# Building a Better Interface on a Rhodovarius Glyoxalase-Family Protein

The most distinctive feature of this site is a proline on an exposed loop, a rigid, greasy knob beside a strand surface rich in nonpolar side chains. The target is a glyoxalase/bleomycin resistance/dioxygenase family protein from Rhodovarius, and the binder is a 67-residue minibinder. The structures and binding effects described here are all computed, not measured, and they could be wrong.

Target sequence: MIGSHITFLYAENPAPCWDFYEGVLGLALARDQGRVRIYAMPGGGYLGVCQARAPRLAPMERQEGSVMLTLVVDDVPAWHARLAAHGPSPVMLSEAFRIEHFFLQDPAGHVVEVQRFLEPLP

Starting binder: GLSKEEIQKEIKKMYKEFEEAAKKFKFDKNNPEFQKKFKKLFDKMYKFAKENGLDNKYIRYMKALFR

Computed backbone of the complex, before any changes:
Amino acid sequence: MIGSHITFLYAENPAPCWDFYEGVLGLALARDQGRVRIYAMPGGGYLGVCQARAPRLAPMERQEGSVMLTLVVDDVPAWHARLAAHGPSPVMLSEAFRIEHFFLQDPAGHVVEVQRFLEPLP
Amino acid sequence: GLSKEEIQKEIKKMYKEFEEAAKKFKFDKNNPEFQKKFKKLFDKMYKFAKENGLDNKYIRYMKALFR
Repeated sequence: MIGSHITFLYAENPAPCWDFYEGVLGLALARDQGRVRIYAMPGGGYLGVCQARAPRLAPMERQEGSVMLTLVVDDVPAWHARLAAHGPSPVMLSEAFRIEHFFLQDPAGHVVEVQRFLEPLP
Repeated sequence: GLSKEEIQKEIKKMYKEFEEAAKKFKFDKNNPEFQKKFKKLFDKMYKFAKENGLDNKYIRYMKALFR
């Protein structure tokens, strides 16, 4: 049985991202391994933010077309206002995907989506 | 220039235009008419961003609207 999951993000300088996910987003620190911090997602699973040790593709190049971190929330306009200092996109309503959402960038350049479903997932 | 609120409103308008075009062409990136419309909207966003000193992240967000 698969019991859980962790998604890892990488940054050459992870400290601003640690401050962002922990301090700004308020994710609970589950484990600090020095060069890696792992956060517990309230709905299950984990998000890890790891120091990259060698030259890597920029987050835009790694992420575009392959991976999206989507944070599911109850109140998208409230989170948009809370994140105003972080340069979010406008809030959009997508009838095609049945979501309300916006995007922002974390300090390392990872695109992050904040959304709710118009109809709850089963 | 434009105020912060006016900039956000124009960005949202351009995102709506992009979303409507994508829906019209059923998200078919290989359709020549979609490619032409997409290039026009993309150039419009680039010009707007340059004129208003905006970061390229708003273009990245426009691409992300496709998922």

The knob is the target's Pro90. In the starting model, Gln8, Ile11, Lys12 and Tyr15 on the binder's helix 1 all rested against it. Helix 3 covered the neighboring strands, with Tyr61, Ala64 and Leu65 near the target's Phe103. At the binder's end, Arg67 paired with the target's Glu113. Each step below was compared with the current lead, which at first was this starting design.

## The strand surface beneath helix 3

The first step combined F27Y + A64L + L65Q. Phe27, in a binder loop, had touched the target's Phe97, while Ala64 and Leu65 on helix 3 had both met Phe103. The triple mutation was predicted to leave the binder's hold on the target much looser than the current lead's, so the lead stayed. The model gave no dependable placement for the new side chains. With three changes made at once, the loss could not be assigned to any one of them.

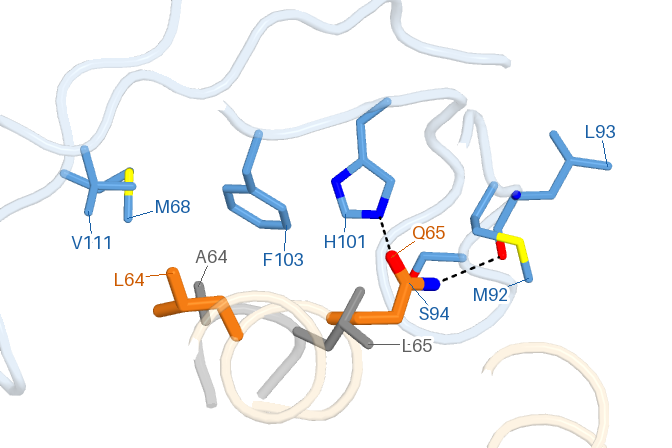
Binder mutations L65Q and A64L near the target's Met68, Met92, Phe103 and Val111, with old side chains in gray, new ones in orange and target residues in blue. The close-ups each come from a single predicted structure, whose polar contacts are dashed; only those that persist from model to model count as bonds in the text.

The next step tried Y61F + L65Q on the same lead. Tyr61 sat mid-interface on helix 3, against the target's Ser89, Phe103, Leu104 and Val111, and its side chain hydrogen-bonded to the backbone of Gln105. Leu65 still met Phe103. Y61F + L65Q vs. the current lead: much weaker, by prediction. The lead was kept. Again no reliable pose emerged, so the contacts could not show which change did the harm.

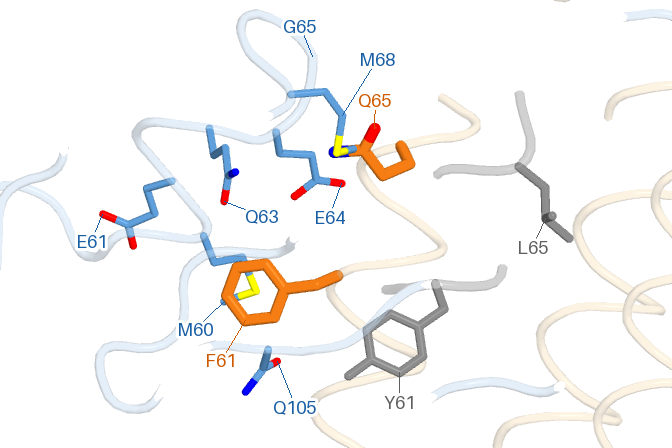
Binder mutations Y61F and L65Q, laid onto the earlier design's pose, near the target's Met60, Glu64, Met68 and Gln105.

Then came F27Y + A64L, the first step's set without its change at position 65. The old residues were Phe27 against Phe97 and Ala64 against Phe103. F27Y + A64L in the binder: likely a better binder than the current lead, so it became the new lead. Leu64 now reached the target's Met68 as well as Phe103, while Tyr27 only grazed Ala96. Leu65 shifted onto Met92, and Gln8 gained a hydrogen bond to the backbone of Pro88, although Arg60 lost its hydrogen bonds to Gln105 and the backbone of Gly109. The larger nonpolar side chain at 64 probably helped cover this greasy patch. Comparison with the first step also suggests that L65Q was what spoiled that set.

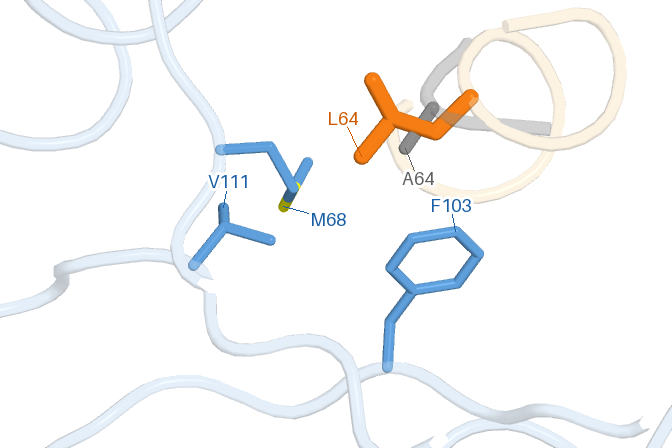
Binder mutation A64L near the target's Met68, Phe103 and Val111.

The following step was N56D + L65M. Asn56, on helix 3, had no lasting contact with the target, and Leu65 lay on Met92. Logged N56D + L65M. Predicted affinity for the target: worsened. The lead did not change. Met65 kept Met92 and added His101, Asp56 still touched nothing, and Lys57 lost its contact with Gln105. These contacts do not clearly explain the result.

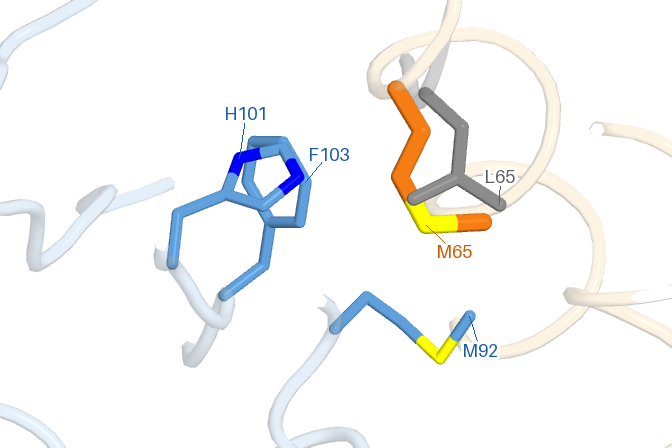
Binder mutation L65M near the target's Met92, His101 and Phe103.

## The proline loop and the middle of helix 3

Attention moved to helix 1 with Q8E + I11L + K29L. Gln8 hydrogen-bonded through its side chain to the backbone of the target's Pro88 and rested on Pro90, Ile11 also met Pro90, and the loop residue Lys29 touched nothing consistently. In terms of binding the target, this set presumably made the binder far inferior to the current lead, which was retained. The new side chains had no trustworthy placement. Replacing a neutral amide with a negative charge at position 8 may have hurt, but the other two mutations were not separated from it.

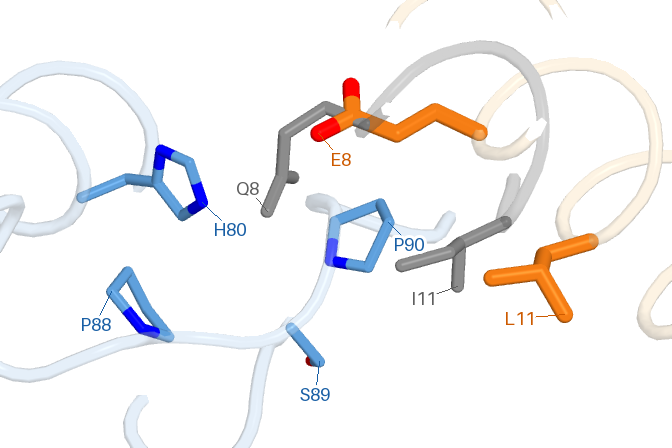
Binder mutations Q8E and I11L near the target's His80, Pro88, Ser89 and Pro90.

The next step was Y61F + F66L. Tyr61 had its four neighbors, Ser89, Phe103, Leu104 and Val111, plus the hydrogen bond to the backbone of Gln105. Phe66, near the end of helix 3, only skimmed the target's Phe97. Y61F + F66L appeared, in the model, to improve binding to the target, and the pair was carried forward. Phe61 gave up the hydrogen bond but kept all four neighbors and added side-chain contact with Gln105. Leu66 skimmed Phe97 as before, and Lys57 regained its hydrogen bond to the backbone of Gly87. A plausible reason is that a purely nonpolar ring suited these largely nonpolar surroundings, though F66L was never tested apart.

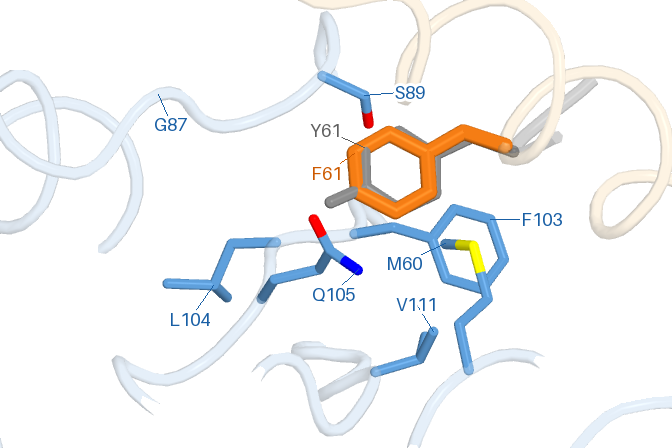
Binder mutation Y61F near the target's Ser89, Phe103, Leu104, Gln105 and Val111.

F61N + L65N + L66F followed. Phe61 was in contact with Ser89, Phe103, Leu104, Gln105 and Val111, Leu65 with Met92, and Leu66 faintly with Phe97. The predicted effect was a much looser hold on the target than the current lead's, and the mutations were dropped. No convincing arrangement was found for them. Two small polar side chains in place of nonpolar ones probably left the strand surface poorly covered.

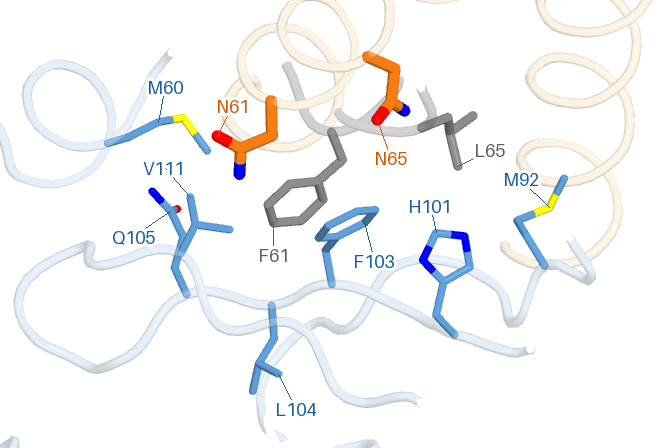
Binder mutations F61N and L65N, laid onto the earlier design's pose, near the target's Met92, Phe103, Leu104 and Val111.

## Helix 1 along Pro90 and Met92

Y15F + K16E + E19Q changed three positions on helix 1. Tyr15 lay on the target's Pro90 and Met92, while Lys16 and Glu19 made only faint contact with Met92. Y15F + K16E + E19Q vs. the current lead: weaker, by prediction, so the lead stood. Phe15 added Ser89 to its contacts, and Gln19 met Met92 and hydrogen-bonded to the backbone of Leu93. Against that, Gln8 lost its hold on Pro88 and Pro90, and Lys12 came off Met92. Those losses may have outweighed the gains.

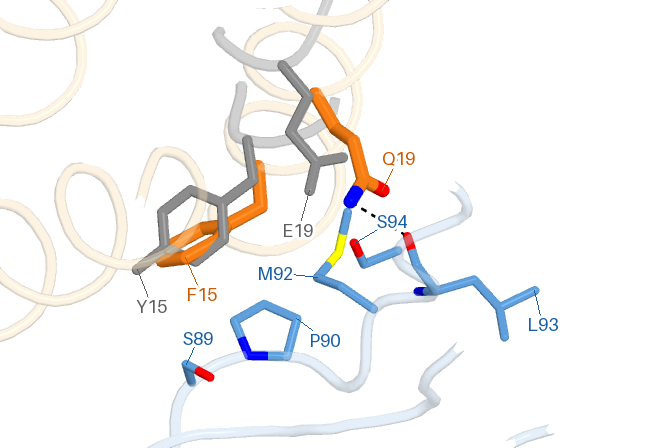
Binder mutations Y15F and E19Q near the target's Ser89, Pro90, Met92 and Leu93.

I11W + Y27H came next. Ile11 rested on Pro90, and Tyr27 lightly touched Ala96. I11W + Y27H in the binder: likely a much poorer binder than the current lead, which remained in place. The model could not settle the new side chains. Tryptophan is far bulkier than isoleucine and may have been too large for the space at Pro90, but Y27H changed at the same time.

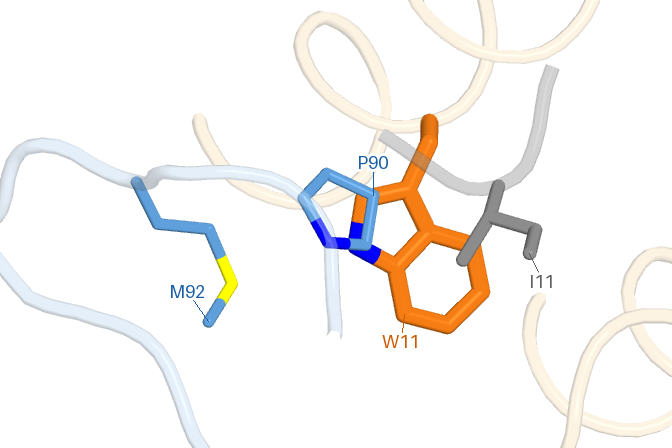
Binder mutation I11W near the target's Pro90 and Met92.

## The charged and greasy sides of helix 3

R60E + F61Y + L64A altered three neighbors on helix 3. Arg60 touched the target's Met60, Phe61 held its five-residue patch, and Leu64 covered Met68, Phe103 and Val111. Logged R60E + F61Y + L64A. Predicted affinity for the target: sharply worsened. The lead was unchanged. Tyr61 recovered the hydrogen bond to the backbone of Gln105, yet Ala64 kept only Phe103, and Tyr58 lost Gly87 and Ser89. Glu60 now sat close to the target's Glu64, where two negative charges would be expected to repel.

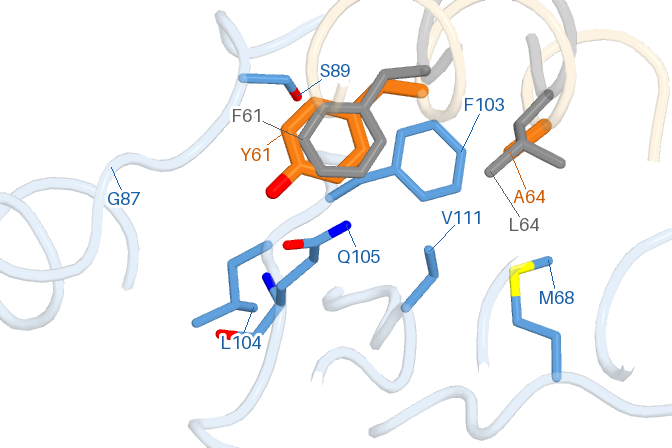
Binder mutations F61Y and L64A near the target's Met68, Ser89, Phe103, Gln105 and Val111.

Q8E + F61Y was tried next. In the lead, Gln8 hydrogen-bonded to the target's His80 and to the backbone of Pro88 while resting on Pro90, and Phe61 filled its usual patch. In terms of binding the target, the pair presumably made the binder far inferior to the current lead, so neither mutation was kept. No dependable pose was available. Both changes add polarity or charge where the lead had done without it, but their separate effects remain unknown.

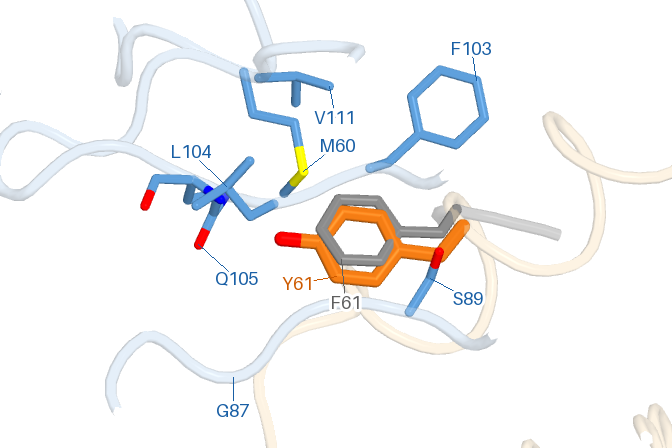
Binder mutation F61Y near the target's Ser89, Phe103, Leu104, Gln105 and Val111.

K16M + K57S + L64R spanned both helices. Lys16 grazed Met92. Lys57 hydrogen-bonded to the backbone of Gly87 and lay against Gly87 and Gln105, and Leu64 covered Met68, Phe103 and Val111. The set appeared, in the model, to impair binding to the target severely, and the lead held. The interface could not be placed with confidence. A positive charge at 64, facing nonpolar residues, is one likely contributor among the three changes.

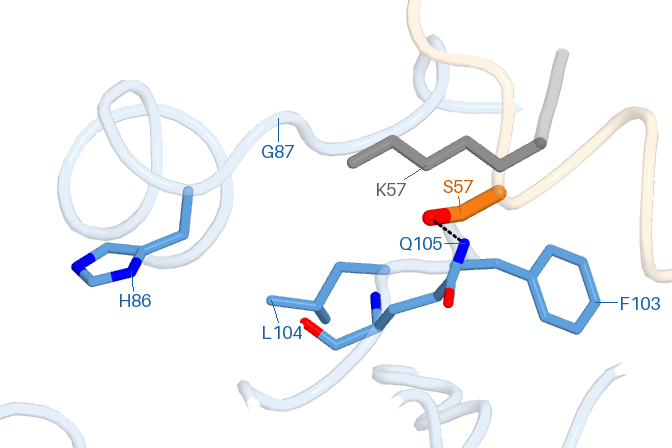
Binder mutation K57S near the target's Gly87, Phe103, Leu104 and Gln105.

## The polar edge of helix 1

Q8N + K16H returned to helix 1. Gln8 had its hydrogen bonds to His80 and the backbone of Pro88 plus contact with Pro90, and Lys16 faintly touched Met92. The predicted result was a looser hold on the target than the current lead's, which was kept. Asn8 retained only a slight touch on Pro90, while His16 made fuller contact with Met92. Asparagine is shorter than glutamine, which probably cost the binder both hydrogen bonds.

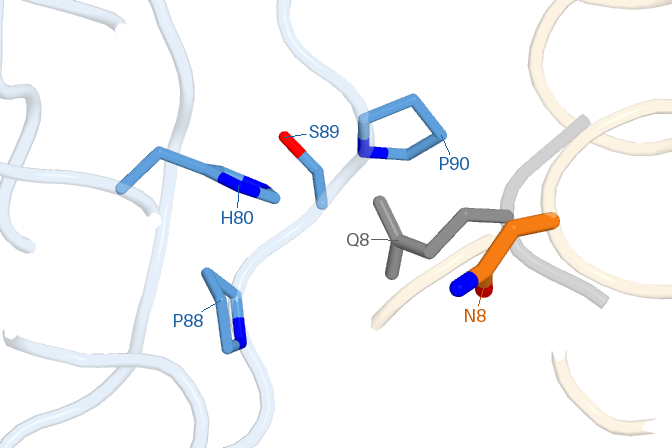
Binder mutation Q8N near the target's His80, Pro88, Ser89 and Pro90.

K16E + E19Q + A49L reused two mutations seen earlier with Y15F. Lys16 and Glu19 each lightly touched Met92, and Ala49, on helix 2, had no lasting target contact. K16E + E19Q + A49L vs. the current lead: stronger, by prediction, so this became the new lead. Gln19 hydrogen-bonded to the backbone of Leu93, and Arg60 regained its hydrogen bonds to Gln105 and the backbone of Gly109. Glu16 touched Met92 no more than before, and Leu49 touched nothing. Lys12 lost Met92, Tyr58 lost Gly87 and Leu64 lost Met68. The new bond from Gln19 probably helped, but the contribution of each mutation was not isolated.

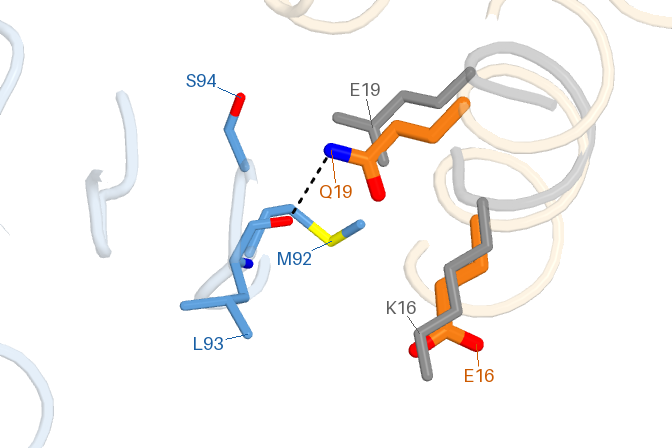
Binder mutations E19Q and K16E near the target's Met92, Leu93 and Ser94.

Q19V + L65I then tested two nonpolar replacements. Gln19 held the backbone of Leu93, and Leu65 lay on Met92. Q19V + L65I in the binder: likely a poorer binder than the current lead, which stayed. Val19 touched nothing consistently, and Ile65 made only faint contacts with Met92, Phe97, His101 and Phe103. Arg60 also lost the two hydrogen bonds it had just regained. Valine's side chain cannot hydrogen-bond, which accounts for the lost link to Leu93 and may explain part of the drop.

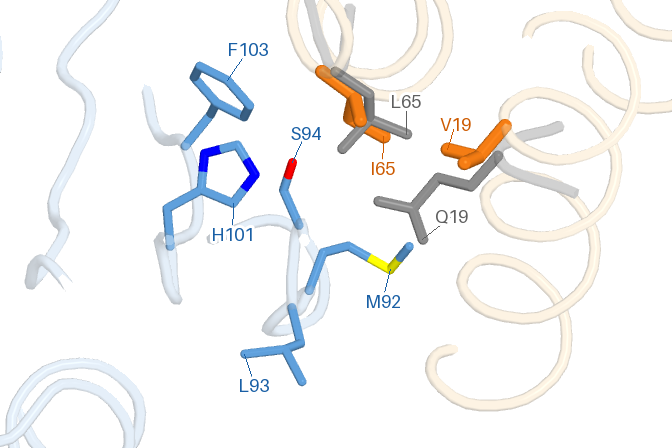
Binder mutations L65I and Q19V near the target's Met92, Leu93, His101 and Phe103.

## Both helices together

Y15F + L65Q paired one position from each helix. Tyr15 was on Pro90 and Met92, Leu65 on Met92. Logged Y15F + L65Q. Predicted affinity for the target: maintained, and the existing lead was retained. Phe15 added Ser89, Gln65 spread thinly over four residues, and Glu16 and Gln19 moved onto Met92. Meanwhile Gln8 lost Pro88 and Pro90, and Lys57 lost its hydrogen bond to Gly87. Gains and losses may have roughly balanced, so Gln65 was tolerated here, unlike in the opening steps.

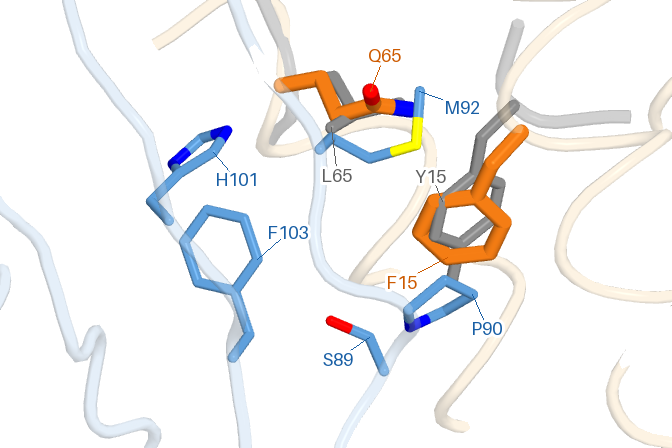
Binder mutations Y15F and L65Q near the target's Ser89, Pro90, Met92 and Phe103.

Y27D + K57G was the next pair. Tyr27 touched Ala96, and Lys57 lay on Gly87 and Gln105 with its hydrogen bond to the backbone of Gly87. In terms of binding the target, this pair presumably made the binder far inferior to the current lead, and it was set aside. The model offered no reliable pose. Glycine has no side chain with which to replace lysine's contacts, a likely but unisolated part of the loss.

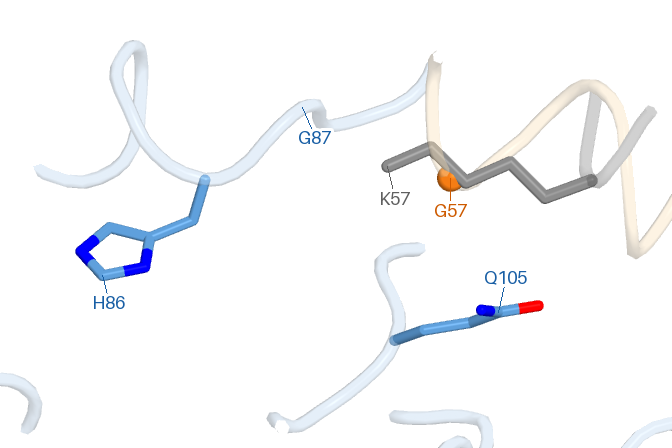
Binder mutation K57G, laid onto the earlier design's pose, near the target's His86, Gly87 and Gln105.

E16N + F61K followed. Glu16 only grazed Met92, whereas Phe61 covered Ser89, Phe103, Leu104, Gln105 and Val111. The pair appeared, in the model, to impair binding to the target severely, leaving the lead as it was. Neither new side chain could be placed dependably. Lysine's charge was probably a poor match for the nonpolar residues around position 61.

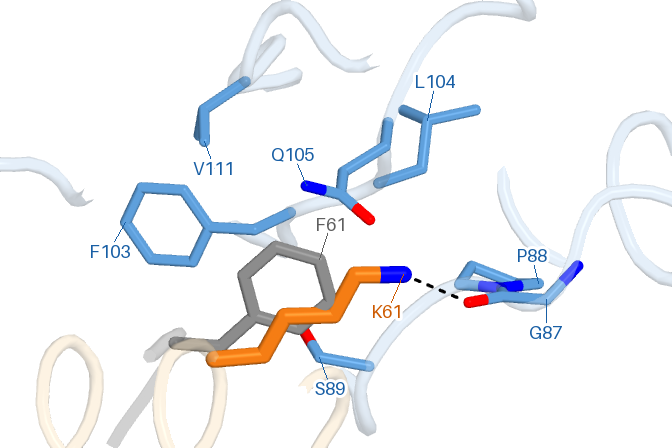
Binder mutation F61K near the target's Ser89, Phe103, Leu104, Gln105 and Val111.

Y15F + R60L + L65Q added a change at position 60 to a pair already tried. Arg60 formed a salt bridge with the target's Glu64, hydrogen-bonded to Gln105 and to the backbones of Met60 and Gly109, and touched Val111. Tyr15 and Leu65 met Met92 as before. The hold on the target was predicted to be about as it was in the current lead, and the lead did not change. Leu60 kept only Met60, while Gln19 gained Met92 and Tyr58 gained Gly87. The contacts do not explain why losing so many polar links cost so little.

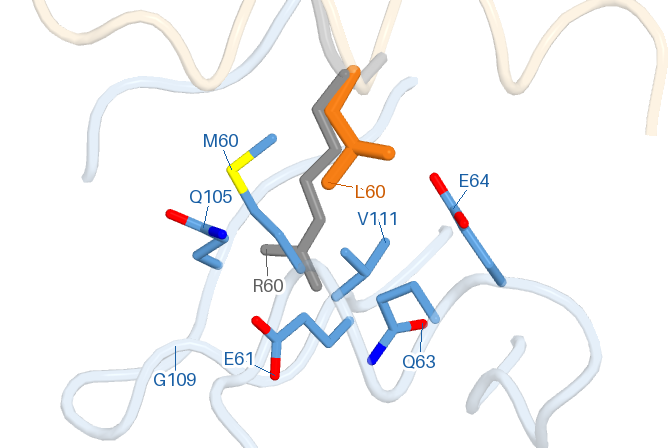
Binder mutation R60L near the target's Met60, Glu64, Gln105, Gly109 and Val111.

## The complete interface

The best design overall was therefore the one that introduced K16E + E19Q + A49L, on top of F27Y + A64L and Y61F + F66L. It was predicted to bind far better than the starting design.

Final binder: GLSKEEIQKEIKKMYEEFQEAAKKFKYDKNNPEFQKKFKKLFDKMYKFLKENGLDNKYIRFMKLLLR

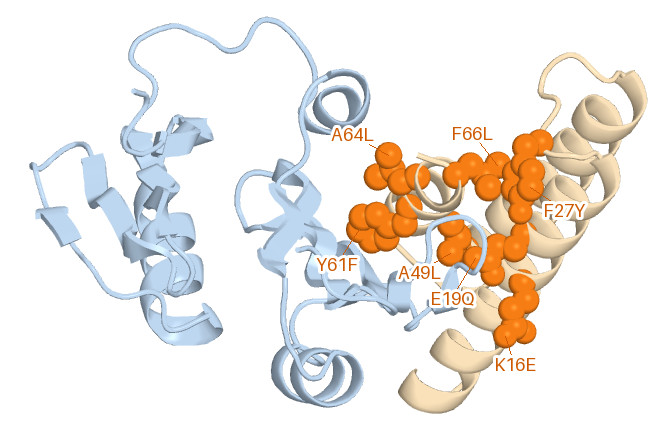
The whole final complex, with the target in pale blue, the binder in pale orange and the side chains that differ from the start as orange spheres.

## What this target wants from a binder

The predictions favor a nonpolar core on helix 3. Position 61 faces Phe103, Leu104 and Val111, and phenylalanine looks best there. Sets that put tyrosine, asparagine or lysine in its place all fared much worse, though always with other changes. Position 64 favors leucine over alanine or arginine. At 65, leucine is the safest choice: methionine, isoleucine and asparagine appeared only in losing sets, while glutamine failed early but broke even later alongside Y15F.

Around the proline loop, position 8 favors glutamine, long enough to reach His80 and the backbone of Pro88 without bringing a charge. Isoleucine at 11 was never bettered, and tyrosine or phenylalanine can serve at 15. Lysine at 57 reaches the backbone of Gly87, and the sets with serine or glycine there did badly. Glutamine at 19 can hold the backbone of Leu93, although it appeared in a losing set as well as a winning one.

Near the target's Glu64, position 60 should not be acidic. Arginine makes the most contacts there, but leucine held even in one combination, so those contacts may matter less than they appear. The general lesson is to cover the strand surface with well-sized nonpolar side chains, to edge it with uncharged or positive groups that reach the loop backbone, and to avoid placing charge in the greasy center or shortening the side chains that reach the loop.